Editing a nanobody against a Dysgonomonas opacity protein-like surface antigen

A loop tyrosine, offering both an aromatic ring to pack against and a backbone to pair with, is the landmark of this site on the opacity protein-like surface antigen from Dysgonomonas. The binder is a nanobody (VHH). None of these designs has been made or assayed, so every structure and outcome is computed.

Target sequence: MKKGFLFIILISAITSNAFTQENKNSLQANVLYGSKIETVGFGLTFNLTGQKHEFSPSANFFLPKSGFKVTEINLDYHRLYGIKDRIKIFPIIGLALSNWNGDYVEDKTTKFGLNLGLGGRYNIDDRFHAGFQYKYSVMSNSGSQSAPMLTIGYKL

Starting nanobody: QVQLVESGGGLVQAGGSLKVSCAASGRSISNDPVAWFRQAPGKEREFVSGILLDDLKLYADSVKGRFTISRDNTKNTVSLQMDSLKPEDTAVYYCAAARRLPLEIPPPEYWDYWGQGTQVTVSS

Here is the predicted structure of the unmutated complex.
């Protein structure tokens, strides 16, 4: 109970700082492909967007294959560069936790990793954006992989 | 073109231990999915254990906690340490490999290469 409450307080403090910035936060849907696990994943991202900086916690769920499935939580940082009025590109650095589970997996395995990547985002209008990211996750054991990702976001 | 050869089978008393090994030749299987299957008389071939993605180890429920799979890439081998053996573990043990991650694990048809098998007999 105390640990969960403290975590919520920390997340609230982070989001409060993001809300003092001039850009709009967004809720984002993800479709991605895990190149090593050879399956498609789906997920959600909450983008905490400032003028030049963006923090993007996300959760992704990969379809099962070969008797296991992967769930992934990320906290990514984006450095935003505007190259045209509606287009931003950004390098990605972040942290990943993945959980590997399945009927034949003896013990659930949680892996820690670092994310590196690049992304691009097109602001369709005042409400929507769409984008592409290519991330490589370096995991603590095995399971390091690249993951191309398509995104659609709704500005709040 | 890969050839798989099992070794290490034999007769052991219940409660004993045995290690079976699968040696590959022709090319490296260090990046391949590898699994052990077994077939008892009058029964269908069943999945026992597998090793995927370098170090993801898989076990059928009937052998979890008793069997340990390992891979030695310098010797191009995959081994199965079998402890606390029971008479129901008696079977021919087959090594199998696949070129890509199989869609599902238990079906033997998803595995591309097979060894000739090694007999494991556990006496009462």

Residues are numbered sequentially along each chain, with no antibody scheme. In the starting model, target Tyr104 meets the binder's framework Phe47 and Lys64, CDR2 Leu58 and Tyr59, and CDR3 Pro106. The CDR2 leucines at 52, 53 and 56 together cover target Phe68 and Trp100, while binder Asp54 forms a salt bridge with target Lys36. CDR3 also runs along target Ser66 and reaches Ile37 and Glu38. Each mutant is built on, and compared with, the best design so far, called the parent.

1. L53I+L103P+E104D is predicted to be harmless but no real gain, so the parent stays. In CDR2, Ile53 keeps the leucine's contacts with target Lys36 and Trp100 and trades Phe68 for Ile37. In CDR3, Pro103 preserves the backbone hydrogen bond to target Ser66, and Asp104 only grazes the surface, where the glutamate had no steady contact. Binder Leu101 picks up target Lys65, while binder Asp55 loses its hydrogen bond to target Ser142. These exchanges may simply cancel.

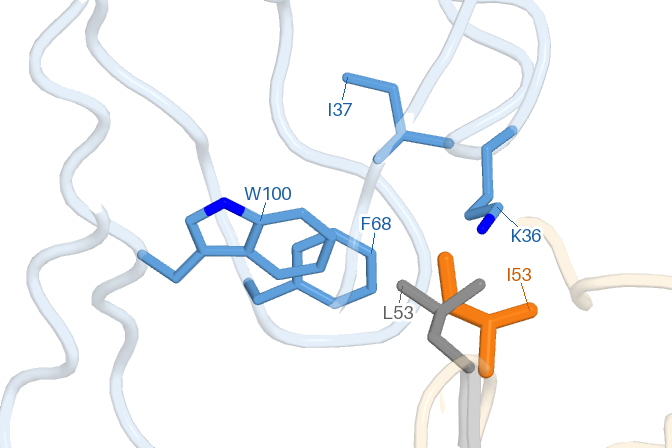
L53I beside target Lys36, Ile37, Phe68 and Trp100, with the old side chain gray, the new one orange and target residues blue. In every panel, a dashed line is a polar contact in that particular model; the text follows the consensus of the predictions, so the two can differ.

2. K57T+L103P+I105V underperforms badly in silico and is dropped. In the parent, CDR2 Lys57 only brushes the target's Tyr104 loop, while CDR3 Leu103 and Ile105 hold target Ser66 through backbone and side chain respectively. The mutant cannot be placed reliably on the target, leaving no new contacts to show which edit, or which combination, is responsible.

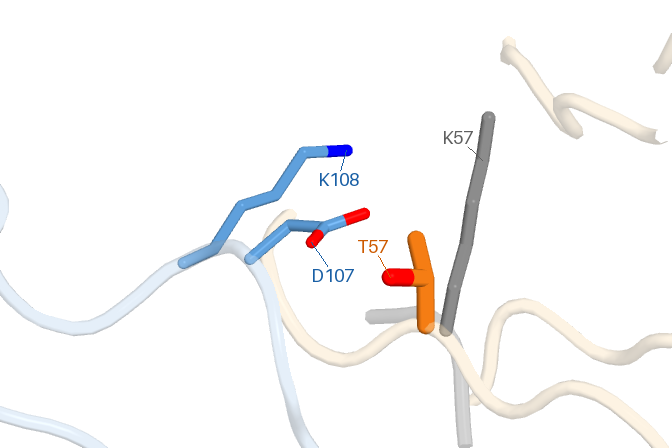
K57T, shown with target Asp107 and Lys108.

3. With I105N alone, the modelled interaction gets much weaker, and the parent is kept. Binder Ile105 rests against target Ser66, and with asparagine there, no dependable binding mode emerges. The two side chains are similar in size, but an amide is costly to bury without hydrogen-bond partners, so this CDR3 position probably needs nonpolar packing.

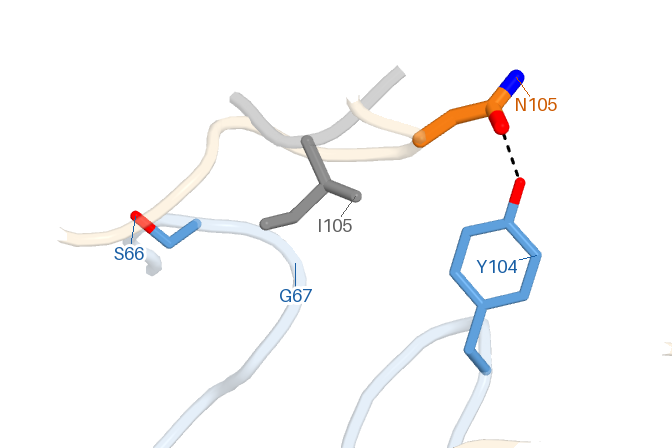
I105N near target Ser66, Gly67 and Tyr104.

4. L53H+L101Y+L103Q is expected to be a far weaker binder and is set aside. In the parent, Leu53 lies against target Lys36, Phe68 and Trp100, Leu101 lies against Ile37 and Glu38, and the Leu103 backbone bonds to Ser66. The mutant's position on the target is uncertain. Replacing these leucines with more polar or bulkier residues plausibly spoils the packing, though no single edit can be blamed.

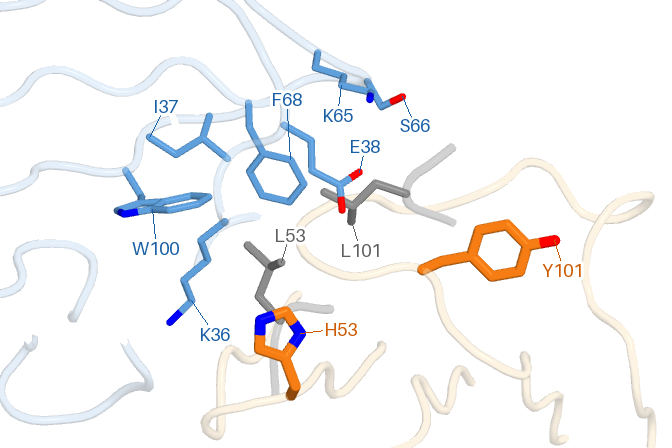
L101Y and L53H among target Lys36, Ile37, Glu38, Phe68 and Trp100.

5. L103P by itself leaves predicted binding about the same and is not carried forward. Proline makes the same backbone hydrogen bond to target Ser66 as leucine. Because proline has no amide hydrogen, the binder presumably supplies the carbonyl, which survives the swap. This edit alone therefore does not account for mutant 2.

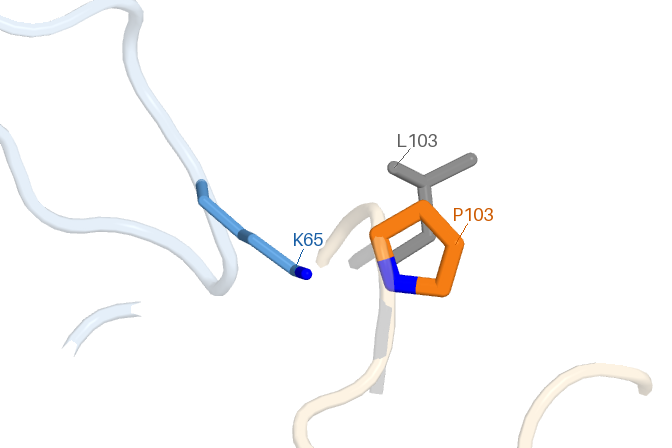
L103P next to target Lys65.

6. L52M+L101K+P106A is predicted to be very harmful, and the parent stands. The edits alter separate packing sites: binder Leu52 on target Phe68, Leu101 on target Ile37 and Glu38, and Pro106 on target Tyr104. A lysine might in principle pair with Glu38, but there is no trustworthy model of this complex to support that. Lost nonpolar packing is a reasonable guess at the cause.

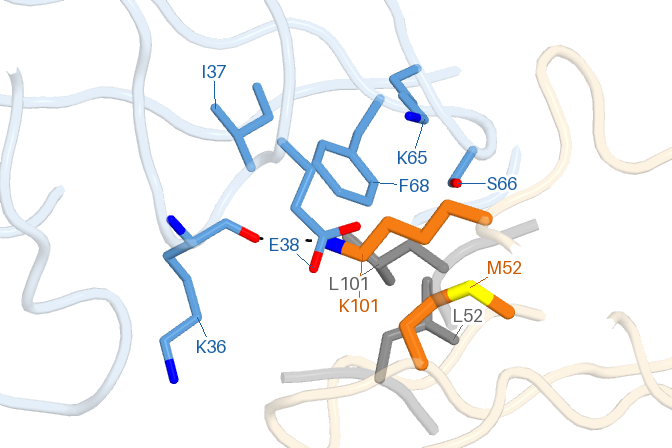
L101K and L52M with target Ile37, Glu38, Lys65, Ser66 and Phe68.

7. L58M performs on a par with the parent in silico, so leucine stays. The CDR2 methionine keeps the contacts with target Tyr104 and Val105, and its longer, unbranched chain also reaches Phe68. That extra reach brings no evident benefit in this parent.

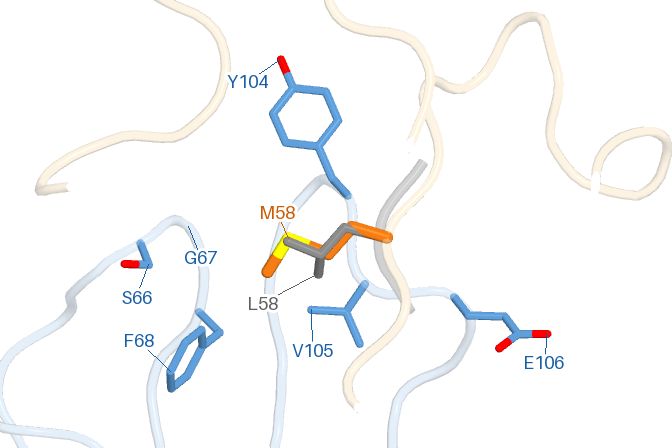
L58M beside target Gly67, Phe68, Tyr104 and Val105.

8. L56M+I105V+E109K outperforms the parent in silico and replaces it. Met56 stays on target Phe68 and Trp100, exchanging target Val105 for Ser142, and a flexible thioether generally sits well against aromatic rings. Binder Val105 keeps target Ser66 and adds Tyr104. CDR3 position 109 has no steady contact before or after. Elsewhere, binder Leu58 reaches target Phe68, and binder Lys64 and Gly65 gain hydrogen bonds to the target's Val105 backbone and Glu106 respectively, while binder Asp55 loses its bond to Ser142. Repacking at 56 and 105 may explain the gain, but the three edits cannot be separated.

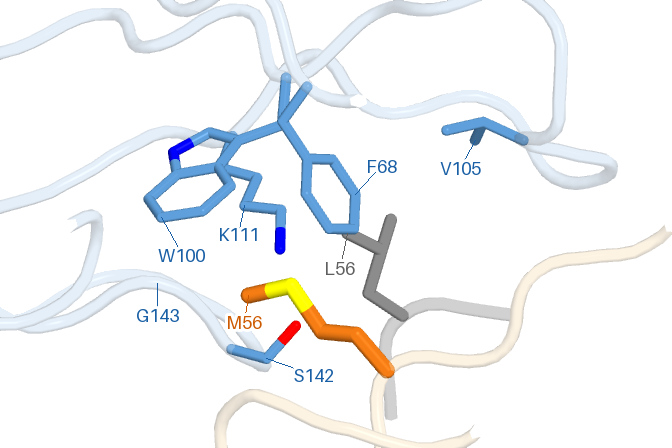
L56M among target Phe68, Trp100, Val105 and Ser142.

9. Y59W+L103F+V105N makes the modelled interaction far weaker and is discarded. The parent's Tyr59 pairs its backbone with target Tyr104 and leans on Glu106, its Leu103 engages target Lys65 and Ser66, and its Val105 touches both Ser66 and Tyr104. The mutant finds no convincing placement. Asparagine at 105 is the natural suspect after mutant 3, although the larger aromatics may contribute.

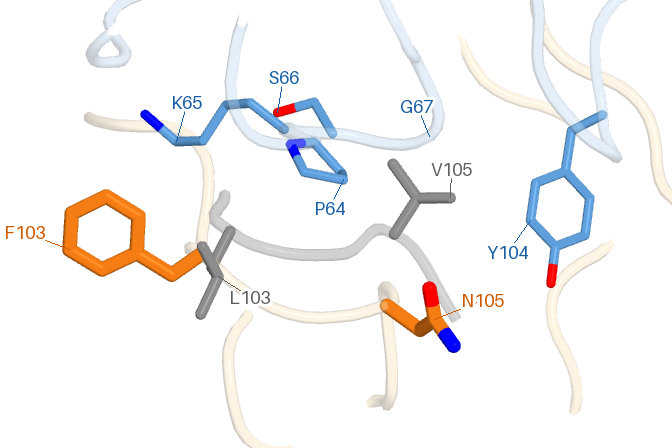
V105N and L103F laid onto the parent's pose, near target Lys65, Ser66, Gly67 and Tyr104.

10. L53Y+M56Y+E104T is predicted to be strongly harmful, so the parent is unchanged. Binder Leu53 and Met56 share the surface of target Phe68 and Trp100, whereas binder Glu104 hardly reaches Ser66. Two rigid tyrosines could overcrowd that aromatic patch, but without a reliable structure for the mutant this remains conjecture.

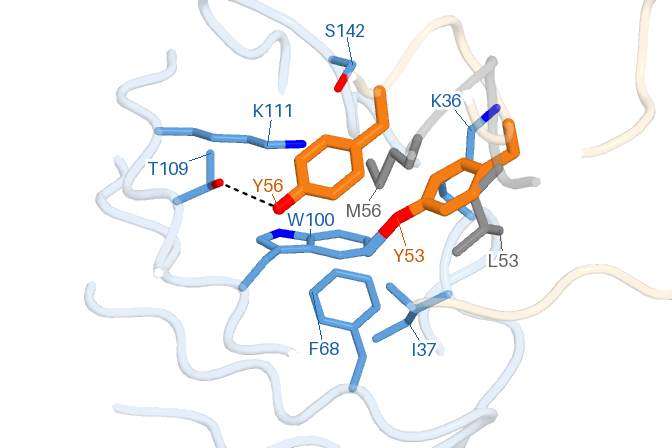
M56Y and L53Y with target Lys36, Phe68, Trp100 and Ser142.

11. L53V+L58I+P102G underperforms by a wide margin in silico and goes no further. In the parent, Leu53 and Leu58 between them touch target Phe68, Trp100 and Tyr104, and the Pro102 backbone bonds to target Ser66. The mutant yields no credible complex to inspect. Glycine could loosen CDR3 where proline restrains it, or the beta-branched replacements could disturb CDR2 in this combination.

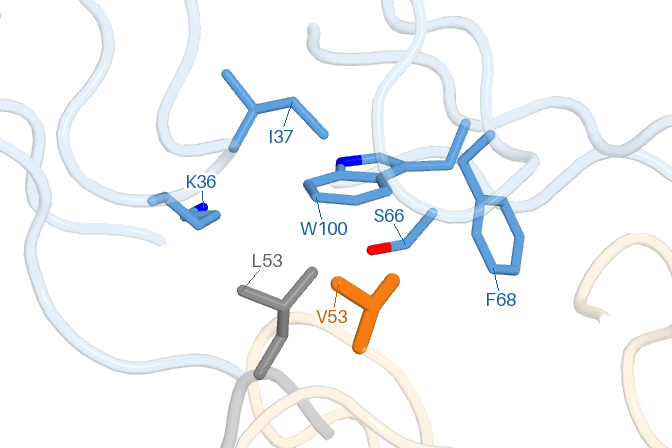
L53V near target Lys36, Ile37, Ser66, Phe68 and Trp100.

12. L53P+M56L+P106N is expected to be a weaker binder and is not kept. Pro53 gives up target Phe68 and Trp100 and only skims Lys36. Leu56 holds both aromatics but loses Ser142, and Asn106 scarcely meets target Tyr104, against which the proline rested. Binder Leu58 also loses target Val105. Thinner packing seems to outweigh a new hydrogen bond from binder Asp54 to the backbone of target Gly143.

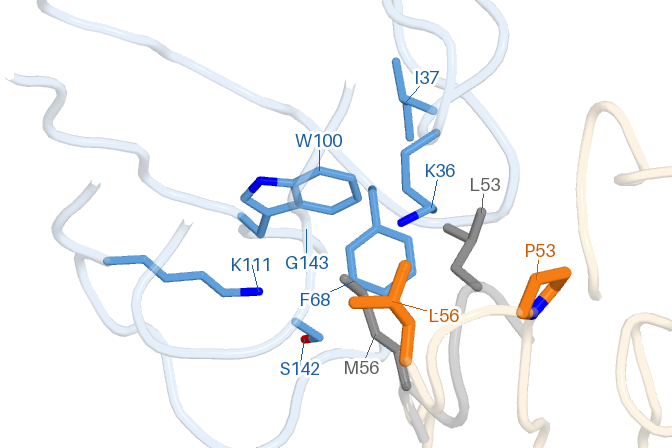
M56L and L53P beside target Lys36, Phe68, Trp100 and Ser142.

13. With L103V+V105Q+P106R, the modelled interaction gets weaker, and the parent remains. All three CDR3 positions stay engaged: Val103 keeps the leucine's contacts, Arg106 still lies on target Tyr104, and Gln105 keeps Ser66 while trading Tyr104 for a hydrogen bond to the Gly67 backbone. Along the target's Tyr104 loop, binder Lys57 and Ala60 gain contacts as binder Lys64 and Gly65 lose some. The contacts alone do not explain the decline, which may reflect the cost of partly burying polar side chains.

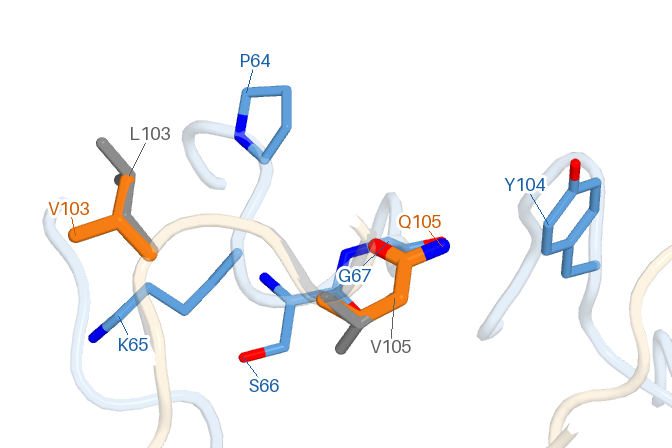
V105Q and L103V with target Lys65, Ser66, Gly67 and Tyr104.

14. L53V+K57T+P106V is predicted to be helpful, and this mutant becomes the parent. Val53 keeps target Lys36 and Trp100 but releases Phe68. Thr57, like the lysine, only brushes target Tyr104, and Val106 takes over the proline's packing on that residue. Binder Asp54 now lies against target Lys36 and bonds to the Gly143 backbone, and binder Leu52 reaches Ser66, though binder Lys64 loses its bond to target Val105. CDR2 may be settling more closely, with no edit individually proven responsible. L53V and K57T also appear in mutants 11 and 2, so a poor combination need not condemn each of its members.

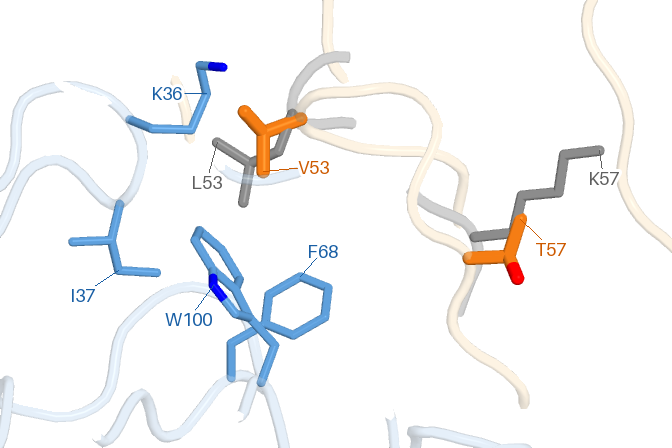
L53V and K57T, shown with target Lys36, Ile37, Phe68 and Trp100.

15. L101Y underperforms the parent in silico, so leucine is retained. Binder Leu101 nestles among target Ile37, Glu38, Lys65 and Ser66, whereas tyrosine keeps only Glu38. Binder Leu52 also comes off target Phe68. The long, flat ring apparently fits this niche less well than a compact aliphatic side chain, which may be part of the trouble in mutant 4.

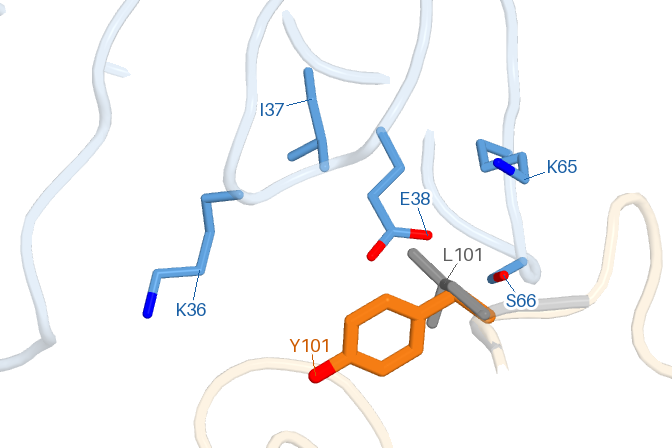
L101Y among target Lys36, Ile37, Glu38, Lys65 and Ser66.

16. L58M is expected to give a stronger binder and is adopted. Methionine keeps the leucine's contacts with target Phe68, Tyr104 and Val105 and extends to Gly67. Binder Thr57 now hydrogen-bonds to target Glu106, including backbone to backbone, and the binder's Leu101 backbone bonds to target Glu38. In exchange, binder Leu52 leaves Ser66 and binder Gly65 loses its bond to Glu106. The same edit is neutral in mutant 7, so its value seems to depend on the intervening edits, perhaps the neighbouring threonine.

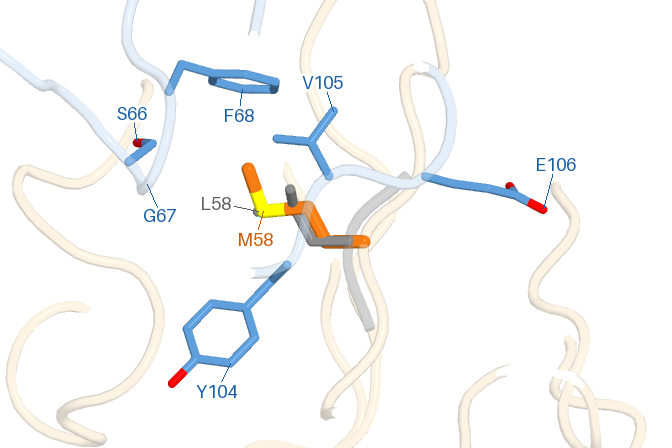
L58M with target Gly67, Phe68, Tyr104, Val105 and Glu106.

The best design overall is mutant 16, which carries L53V+L56M+K57T+L58M+I105V+P106V+E109K. It is predicted to be a far stronger binder than the starting nanobody, and its interface is modelled with confidence.

Final nanobody: QVQLVESGGGLVQAGGSLKVSCAASGRSISNDPVAWFRQAPGKEREFVSGILVDDMTMYADSVKGRFTISRDNTKNTVSLQMDSLKPEDTAVYYCAAARRLPLEVVPPKYWDYWGQGTQVTVSS

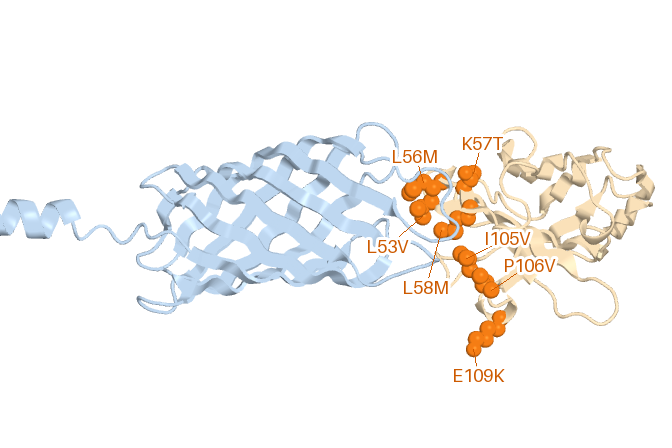
The whole final complex, with the target pale blue, the binder pale orange and side chains that differ from the start as orange spheres.

For this target, the predictions favor aliphatic and methionine side chains against its Phe68, Trp100 and Tyr104. In the binder's CDR2, that means leucine at 52, a compact residue such as valine at 53, and flexible methionines at 56 and 58. In CDR3, it means leucine at 101 and small nonpolar residues such as valine at 105 and 106. Only Met58 has a predicted benefit shown in isolation, and only in the later parent.

Polar contacts frame this packing. Binder Asp54 pairs with target Lys36, the backbones of binder Thr57 and Tyr59 pair with the target's Tyr104 loop, and those of binder Pro102 and Leu103 hold target Ser66, with proline also tolerated at 103. The clearest things to avoid are asparagine at binder position 105 and tyrosine at 101, each predicted to be harmful alone. On the weaker evidence of combined edits, the predictions also disfavor aromatic rings at 53 and 56, proline at 53, glycine at 102, and polar or charged side chains at 101, 105 and 106.